Researcher: The target is a monooxygenase, with this sequence: MNANSTNSGTTTADTLPSPGDAAQLRHVLGHVPTSVTIVTALSRGLPIGVTVGSFSSVSLDPPLVNFFIDRSSTTWPRLNESSTFTVNVLGMDHAHLCRSFSRRGADRFEGVDWQPSPSGNPVLSEAIAALDCSRYKVDIIGDHIQVVGRVESMQLQNAGLPLVFYRGDFLRLGCGPESSRQAGEA

The starting minibinder is: MSSNEPLTPEQNAELDRLLERVFALHERAGPALARKVDAVLAHKALYHEGGSARAIRQFREFLAKHE

Predicted complex (target, then binder):
């Protein structure tokens, strides 16, 4: 048998994704379940927010988190004006908030209930968790900006399962072990 | 052809018009189509960040298929 490169391999070579093809890369990456968050801040006293799927932990000591935003984002310049931001973790029933923050040329906060964080940033009343951060580091990495925040305060609110995006759609997570538990007396 | 260039004013105006049509479609859609609209909006927000020519193309194709 000749070297594998001469085998016109009918299945393996034709189906292998290429990282140089952005559409194929996105297709493969879509198999990683993605949390849905709204990053909020104040810009010149006005609330701003943007939907982010790249939120993750960076460090426990110091307590660091990060997200990535496109270098071409029209929201990033306004977000960058603030030295603080809040990460709002969305629950499974909150896809409508994702829609609200997809709007252009309109007030994204219209009809959105929120309270200020200790830093003054919008904490969305429906979020299941909020992390109030000071900006720690900002780097340009490829076609994105990495924003690292130091967690200054955090809270859990509203019991619920997270909103998850997977392969181009929202998932409804299955019932956990607690879903069969009967409602008990307090 | 460059995927990372800022949109021209004309391209931004087109994106705005496309988004208005997508939101209008959501308002009149039955449950199955409404879920597809939510997904295409979320996909743009999460993965197609740049307001790019690709995002414009994706919305055009979505509307052509579902409008």
């Amino acid at each position: 048998m000749n070297a594998n490169s001469t085998n016109s391999g009918t299945t393996t070579a034709d189906t292998l994704p290429s990282p140089g093809d952005a559409a194929q890369l996105r297709h493969v990456l879509g198999h990683v379940p993605t949390s849905v968050t709204i990053v909020t801040a104040l810009s010149r006293g006005l609330p701003i927010g943007v939907t982010v799927g790249s939120f993750s932990s960076v460090s426990l000591d110091p307590p660091l988190v990060n997200f990535f935003i496109d270098r071409s984002s029209t929201t990033w310049p306004r977000l960058n004006e603030s030295s603080t931001f809040t990460v709002n973790v969305l629950g499974m029933d909150h896809a409508h908030l994702c829609r609200s923050f997809s709007r252009r040329g309109a007030d994204r906060f219209e009809g959105v209930d929120w309270q200020p964080s200790p830093s003054g940033n919008p904490v969305l009343s429906e979020a299941i968790a909020a992390l109030d951060c000071s900006r720690y580091k900002v780097d340009i990495i490829g076609d994105h900006i990495q924003v690292v925040g130091r967690v200054e305060s955090m809270q859990l609110q509203n019991a619920g399962l997270p909103l998850v995006f997977y392969r181009g759609d929202f998932l409804r997570l299955g019932c956990g072990p607690e879903s069969s538990r009967q409602a008990g007396e307090a | 052809m460059s995927s990372n260039e800022p949109l021209t004013p004309e391209q931004n105006a087109e994106l705005d018009r496309l988004l208005e049509r997508v939101f209008a479609l959501h308002e009149r859609a039955g449950p199955a189509l409404a879920r597809k609209v939510d997904a295409v909006l979320a996909h743009k927000a999460l993965y197609h960040e740049g307001g790019s020519a690709r995002a414009i193309r994706q919305f055009r194709e979505f509307l052509a298929k579902h409008e």

Modeller: All structures and binding outcomes here are computed predictions, not measurements.

Researcher: Is binding to the target lower or higher after the binder swap Asp38Ser?

Modeller: Lower, by prediction. Asp38, on the binder's second helix, forms a salt bridge with the target's Arg99. Serine is short and neutral, and the variant has no reliable modelled placement, plausibly because that charge pairing is gone. Asp38 stays.

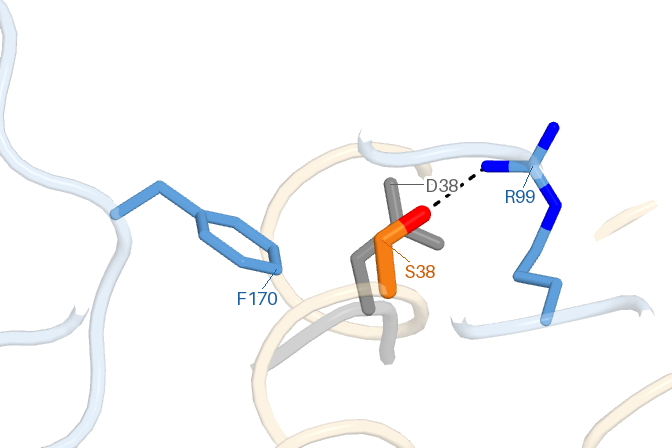
Asp38Ser beside target Arg99 and Phe170, with the old side chain gray, the new one orange and target residues blue. In every panel, a dashed line is a polar contact in that particular model; a bond that most other predictions lack is treated as absent in the text.

Researcher: Would Phe23Tyr make the binder better?

Modeller: Probably, yes; predicted binding improves. On the first helix, Phe23 rests against target Arg99, Ser102 and Arg103. Tyrosine still lies against both arginines and adds hydrogen bonds to their backbones, suggesting that its hydroxyl suits this polar edge. Elsewhere, binder Asp38 meets target Ala95, and binder Leu41 and Glu49 gain hydrogen bonds to target Ser102 and Thr75, respectively. This variant becomes the incumbent.

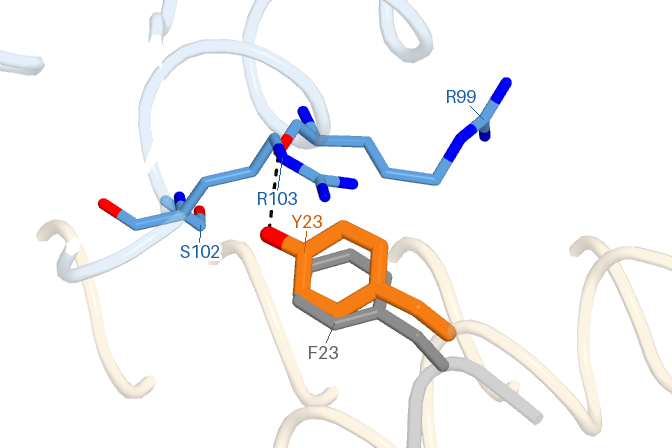
Phe23Tyr with target Arg99, Ser102 and Arg103.

Researcher: If Asp38Glu/Ala39Asp went in, would the complex be more or less stable?

Modeller: Much less stable, as modelled. In the incumbent, Asp38 contacts target Ala95 and Arg99, while Ala39 sits against target Asp169. The variant cannot be placed with confidence. A longer acid may misalign the salt bridge, and Asp39 may repel Asp169, but the effects cannot be separated. Neither swap is kept.

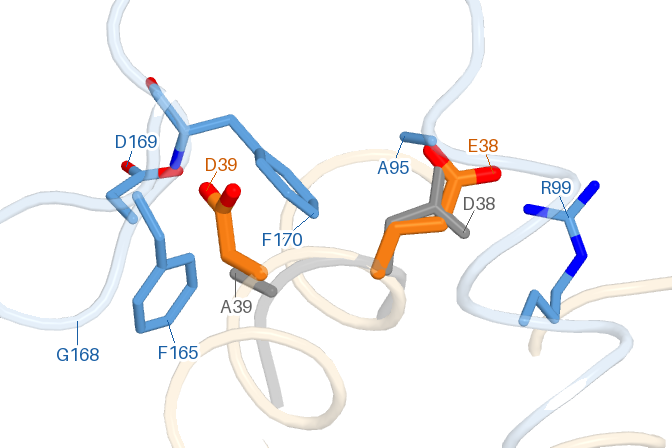
Asp38Glu/Ala39Asp laid onto the earlier pose, near target Ala95, Arg99 and Asp169.

Researcher: Does Tyr47Asp lower or raise binding?

Modeller: It lowers predicted binding. Tyr47, on the second helix, leans on target Phe165, whereas aspartate only grazes target Arg26. The binder shifts, gaining contacts with target Cys98 and Phe170 while its Glu49 loses target Val50 and Ser73. A small acid seems a poor substitute for aromatic packing, and Tyr47 stays.

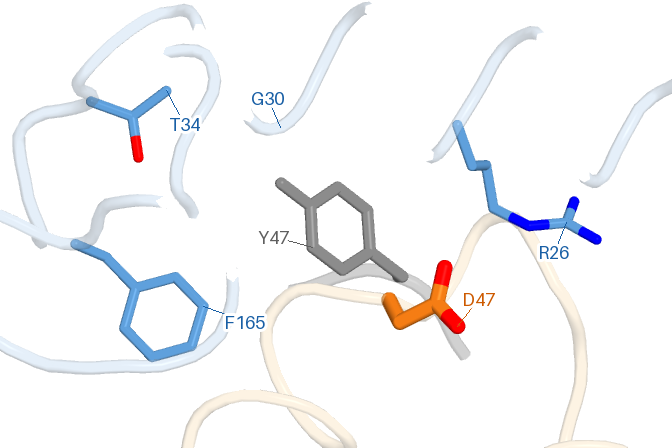
Tyr47Asp with target Arg26, Thr34 and Phe165.

Researcher: Would Ser2Thr improve the binder?

Modeller: Probably not; the prediction looks unchanged. Neither residue, in the binder's N-terminal loop, makes a lasting target contact, so the extra methyl presumably has nothing to act on. The swap is not adopted.

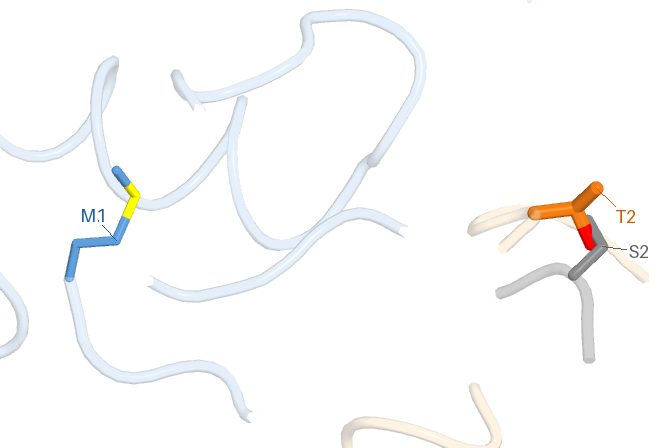
Ser2Thr with target Met1.

Researcher: Would the complex be more or less stable with Ala45Ile?

Modeller: Far less stable, by prediction. Ala45, on the second helix, tucks against target Thr51. With isoleucine, no dependable arrangement emerges. I infer that a branched side chain crowds a spot that fits a methyl group. Alanine stays.

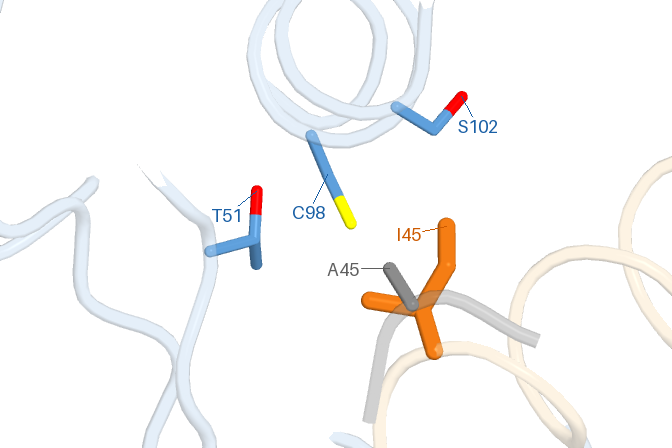
Ala45Ile with target Thr51, Cys98 and Ser102.

Researcher: Is binding lower or higher after Glu5Tyr/Leu15Tyr?

Modeller: Lower, as computed. Glu5, in the N-terminal loop, has no steady partner, while Tyr5 reaches target Ser72. On the first helix, Tyr15 lies against target Arg104 as leucine does. Binder Lys44 also gains a hydrogen bond to the backbone of target Ser102. These contacts do not explain the decline, and both swaps are dropped.

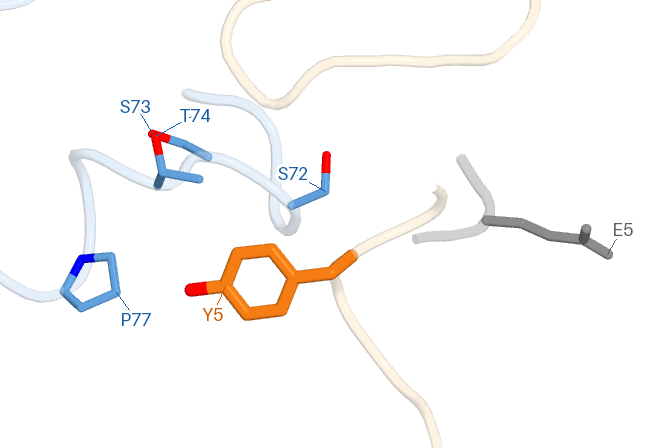
Glu5Tyr near target Ser72, Ser73 and Thr74, with the old binder laid onto the new pose.

Researcher: Would Asp16Asn/His43Met make a better binder?

Modeller: Probably not; the prediction looks worse. Asp16, on the first helix, forms a salt bridge with target Arg104, which neutral asparagine hardly reaches. On the second helix, Met43 keeps histidine's contact with target Phe165 and adds Gly168. The binder shifts, and its Glu49 loses target Val50 and Ser73. The missing salt bridge is a plausible cause, though neither swap is isolated. The incumbent stands.

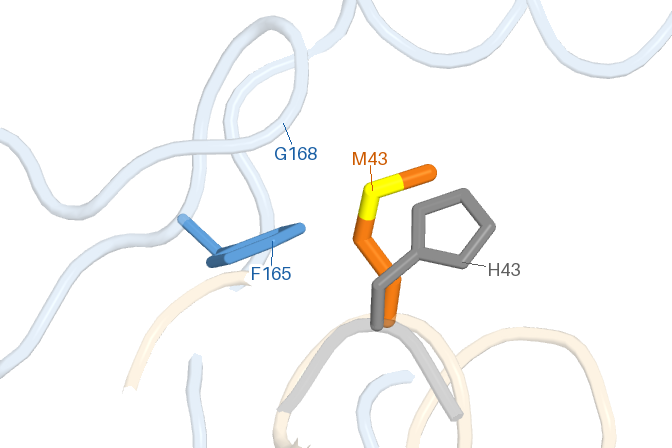
His43Met with target Phe165 and Gly168.

Researcher: If Asp16Lys went in, would the complex gain or lose stability?

Modeller: It is predicted to lose a great deal. Lysine replaces the acid paired with target Arg104, and the binder has no convincing docked position. Turning attraction into repulsion could account for that. The swap is rejected.

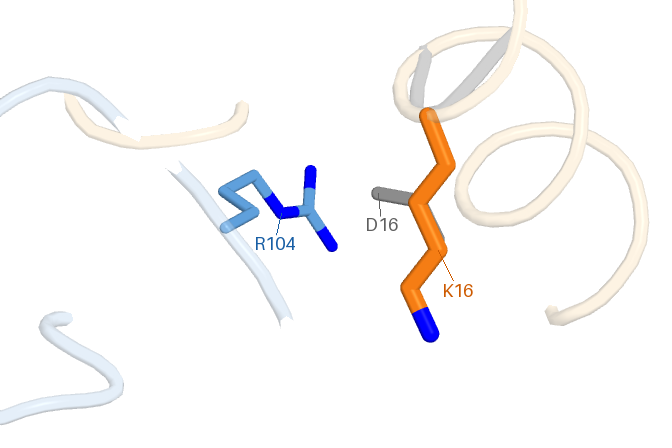
Asp16Lys laid onto the earlier pose, beside target Arg104.

Researcher: Is binding lower or higher with Ala45His?

Modeller: Lower, in the prediction. Histidine trades alanine's contact with target Thr51 for hydrogen bonds to the backbones of target Phe101 and Ser102. However, binder Leu41 loses its backbone bond to Ser102, binder Asp38 leaves target Ala95, and binder Glu49 comes near the like-charged target Asp70. Extra bulk seems to disturb the surrounding fit, though histidine costs less than isoleucine. Ala45 remains.

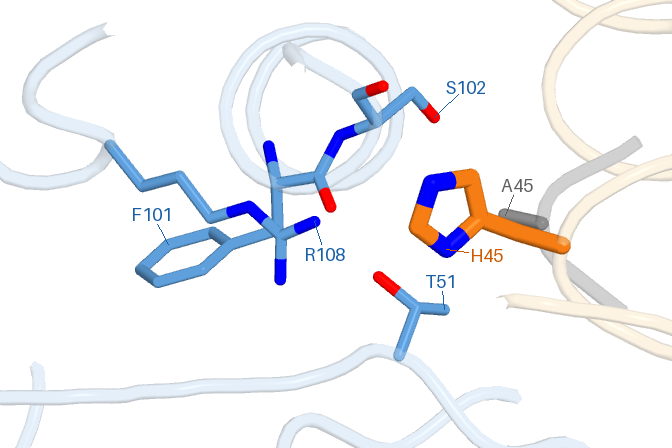
Ala45His with target Thr51, Phe101 and Ser102.

Researcher: Would His26Phe help?

Modeller: Probably not; modelled binding looks unchanged. His26, on the first helix, both touches and hydrogen-bonds to target Arg99. Phenylalanine keeps only the packing, while binder Leu46 picks up target Thr51. The hydrogen bond may be dispensable, or packing may offset its loss. The incumbent keeps histidine.

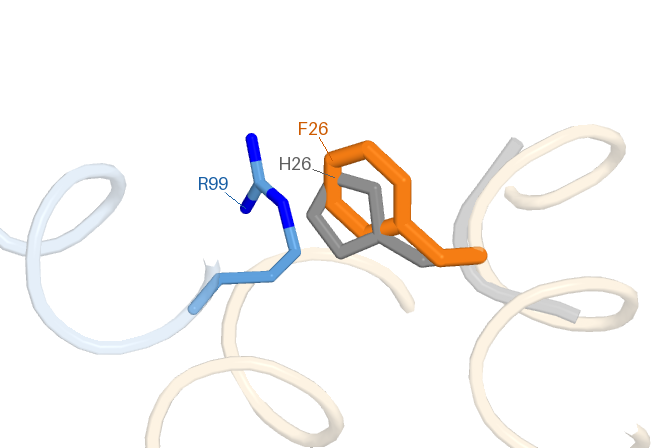
His26Phe beside target Arg99.

Researcher: Would Asp16Met leave the complex more or less stable?

Modeller: Much less stable, as computed. Methionine cannot replace the salt bridge to target Arg104, and the binder's placement becomes uncertain. Since a neutral residue also fares badly, losing the acid appears costly even without repulsion. Asp16 stays.

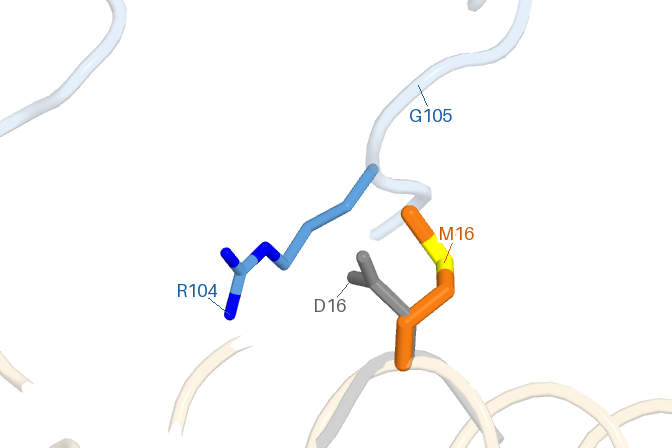
Asp16Met laid onto the earlier pose, near target Arg104 and Gly105.

Researcher: Is binding lower or higher after Lys44Gln?

Modeller: Neither; it is predicted to be essentially the same. Lys44, on the second helix, only brushes target Ser102 and Arg104, and glutamine brushes Ser102 alone. Little contact is lost or gained, and the swap is not carried forward.

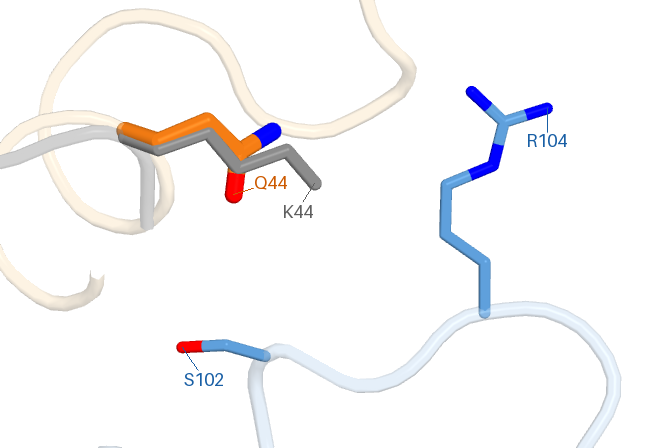
Lys44Gln with target Ser102 and Arg104.

Researcher: Would Glu49Asp make the binder better?

Modeller: Probably, yes, and by a large predicted margin. In the loop after the second helix, Glu49 sits against target Val50 and Ser73, hydrogen-bonds to Ser73 and Thr75, and pairs with Arg108. Aspartate keeps all of these and adds hydrogen bonds to the backbones of target Thr74 and Thr75. Being one carbon shorter apparently seats the acid better against this target loop.

Target Ser102 also gains hydrogen bonds from binder Tyr23 and Lys44 while losing the one from Leu41, and binder Ala42 meets target Cys98. This variant, carrying Tyr23 and Asp49, becomes the incumbent.

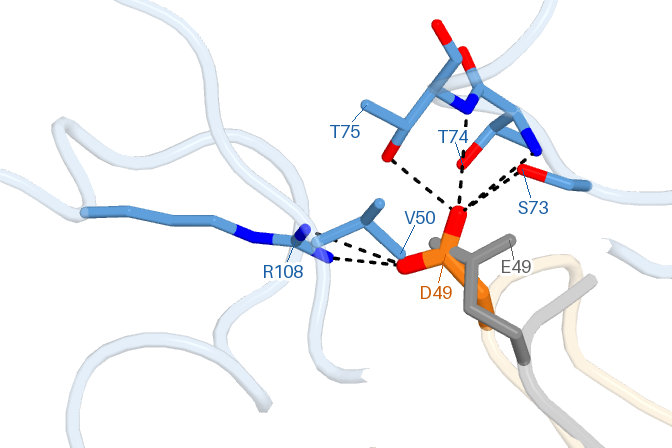
Glu49Asp with target Val50, Ser73, Thr74, Thr75 and Arg108.

Researcher: If Asn12Glu went in, would the complex be more or less stable?

Modeller: About equally stable, as modelled. Asn12, on the first helix, hydrogen-bonds to target Arg104, which glutamate merely skims despite its complementary charge. Binder Tyr23 loses its bond to the backbone of target Arg99, and binder Ala42 leaves target Cys98. The incumbent stands.

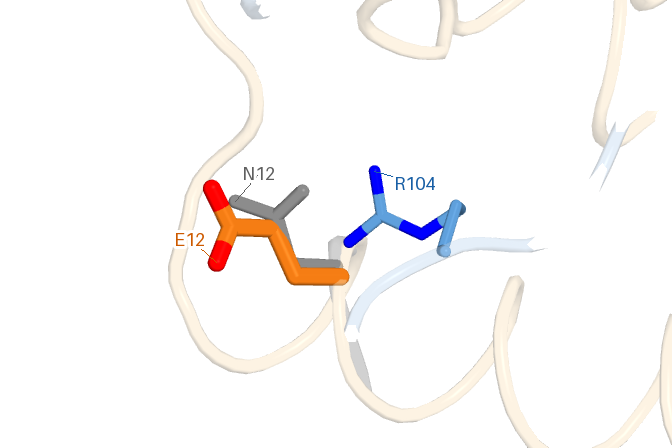
Asn12Glu beside target Arg104.

Researcher: Is binding lower or higher after Asn12Glu/Lys44Phe?

Modeller: Higher, by prediction. Here Glu12 replaces asparagine's hydrogen bond with a salt bridge and a backbone hydrogen bond to target Arg104. Phe44 gives up lysine's bond to the backbone of target Ser102, but still lies against Ser102 and Arg104 and removes a positive charge near target Arg108. Binder Gly50 gains a backbone bond to Arg104, although binder Tyr23 loses its contact with target Arg103 and its bond to Arg99's backbone.

Since Asn12Glu alone changes little, Phe44 seems to make the difference, perhaps by easing repulsion and steadying Arg104. Whether it needs Glu12 is untested. Both swaps are kept.

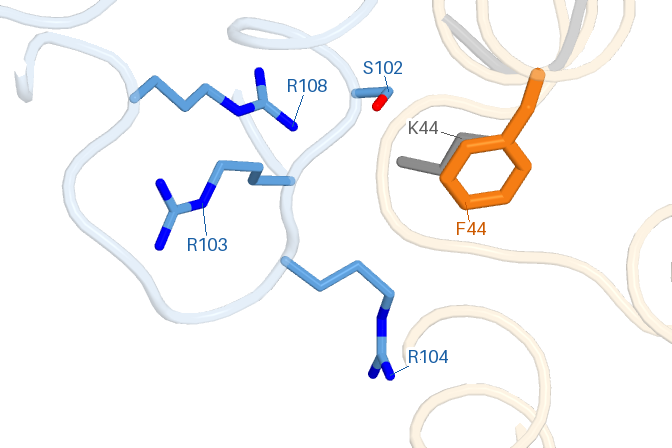
Lys44Phe with target Ser102, Arg103, Arg104 and Arg108.

Researcher: Which design is best overall?

Modeller: The one carrying Asn12Glu/Phe23Tyr/Lys44Phe/Glu49Asp, which is predicted to bind far better than the start, with a confidently modelled interface.

Its sequence is: MSSNEPLTPEQEAELDRLLERVYALHERAGPALARKVDAVLAHFALYHDGGSARAIRQFREFLAKHE

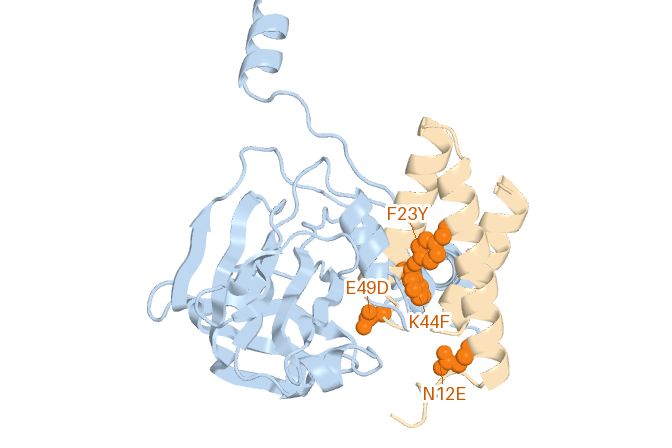
The whole final complex, with the target pale blue, the binder pale orange and side chains that differ from the start as orange spheres.

Researcher: What does this target want from a binder?

Modeller: The predictions favor acids facing its arginines: binder Asp16 at target Arg104, Asp38 at Arg99, and Asp49 at Arg108, where the shorter acid also bonds to the target's Ser73 to Thr75 loop. They favor aromatics alongside: binder Tyr23, with its hydroxyl, near target Arg99 and Ser102, Tyr47 against target Phe165, and Phe44, accompanied by Glu12, against target Arg104. At binder position 45, facing target Thr51, they prefer small alanine.

They argue against removing the acids at binder positions 16 and 38, enlarging position 45, putting aspartate at 47, or combining Glu38 with Asp39 near target Asp169. Extra contacts alone do not guarantee better predicted binding.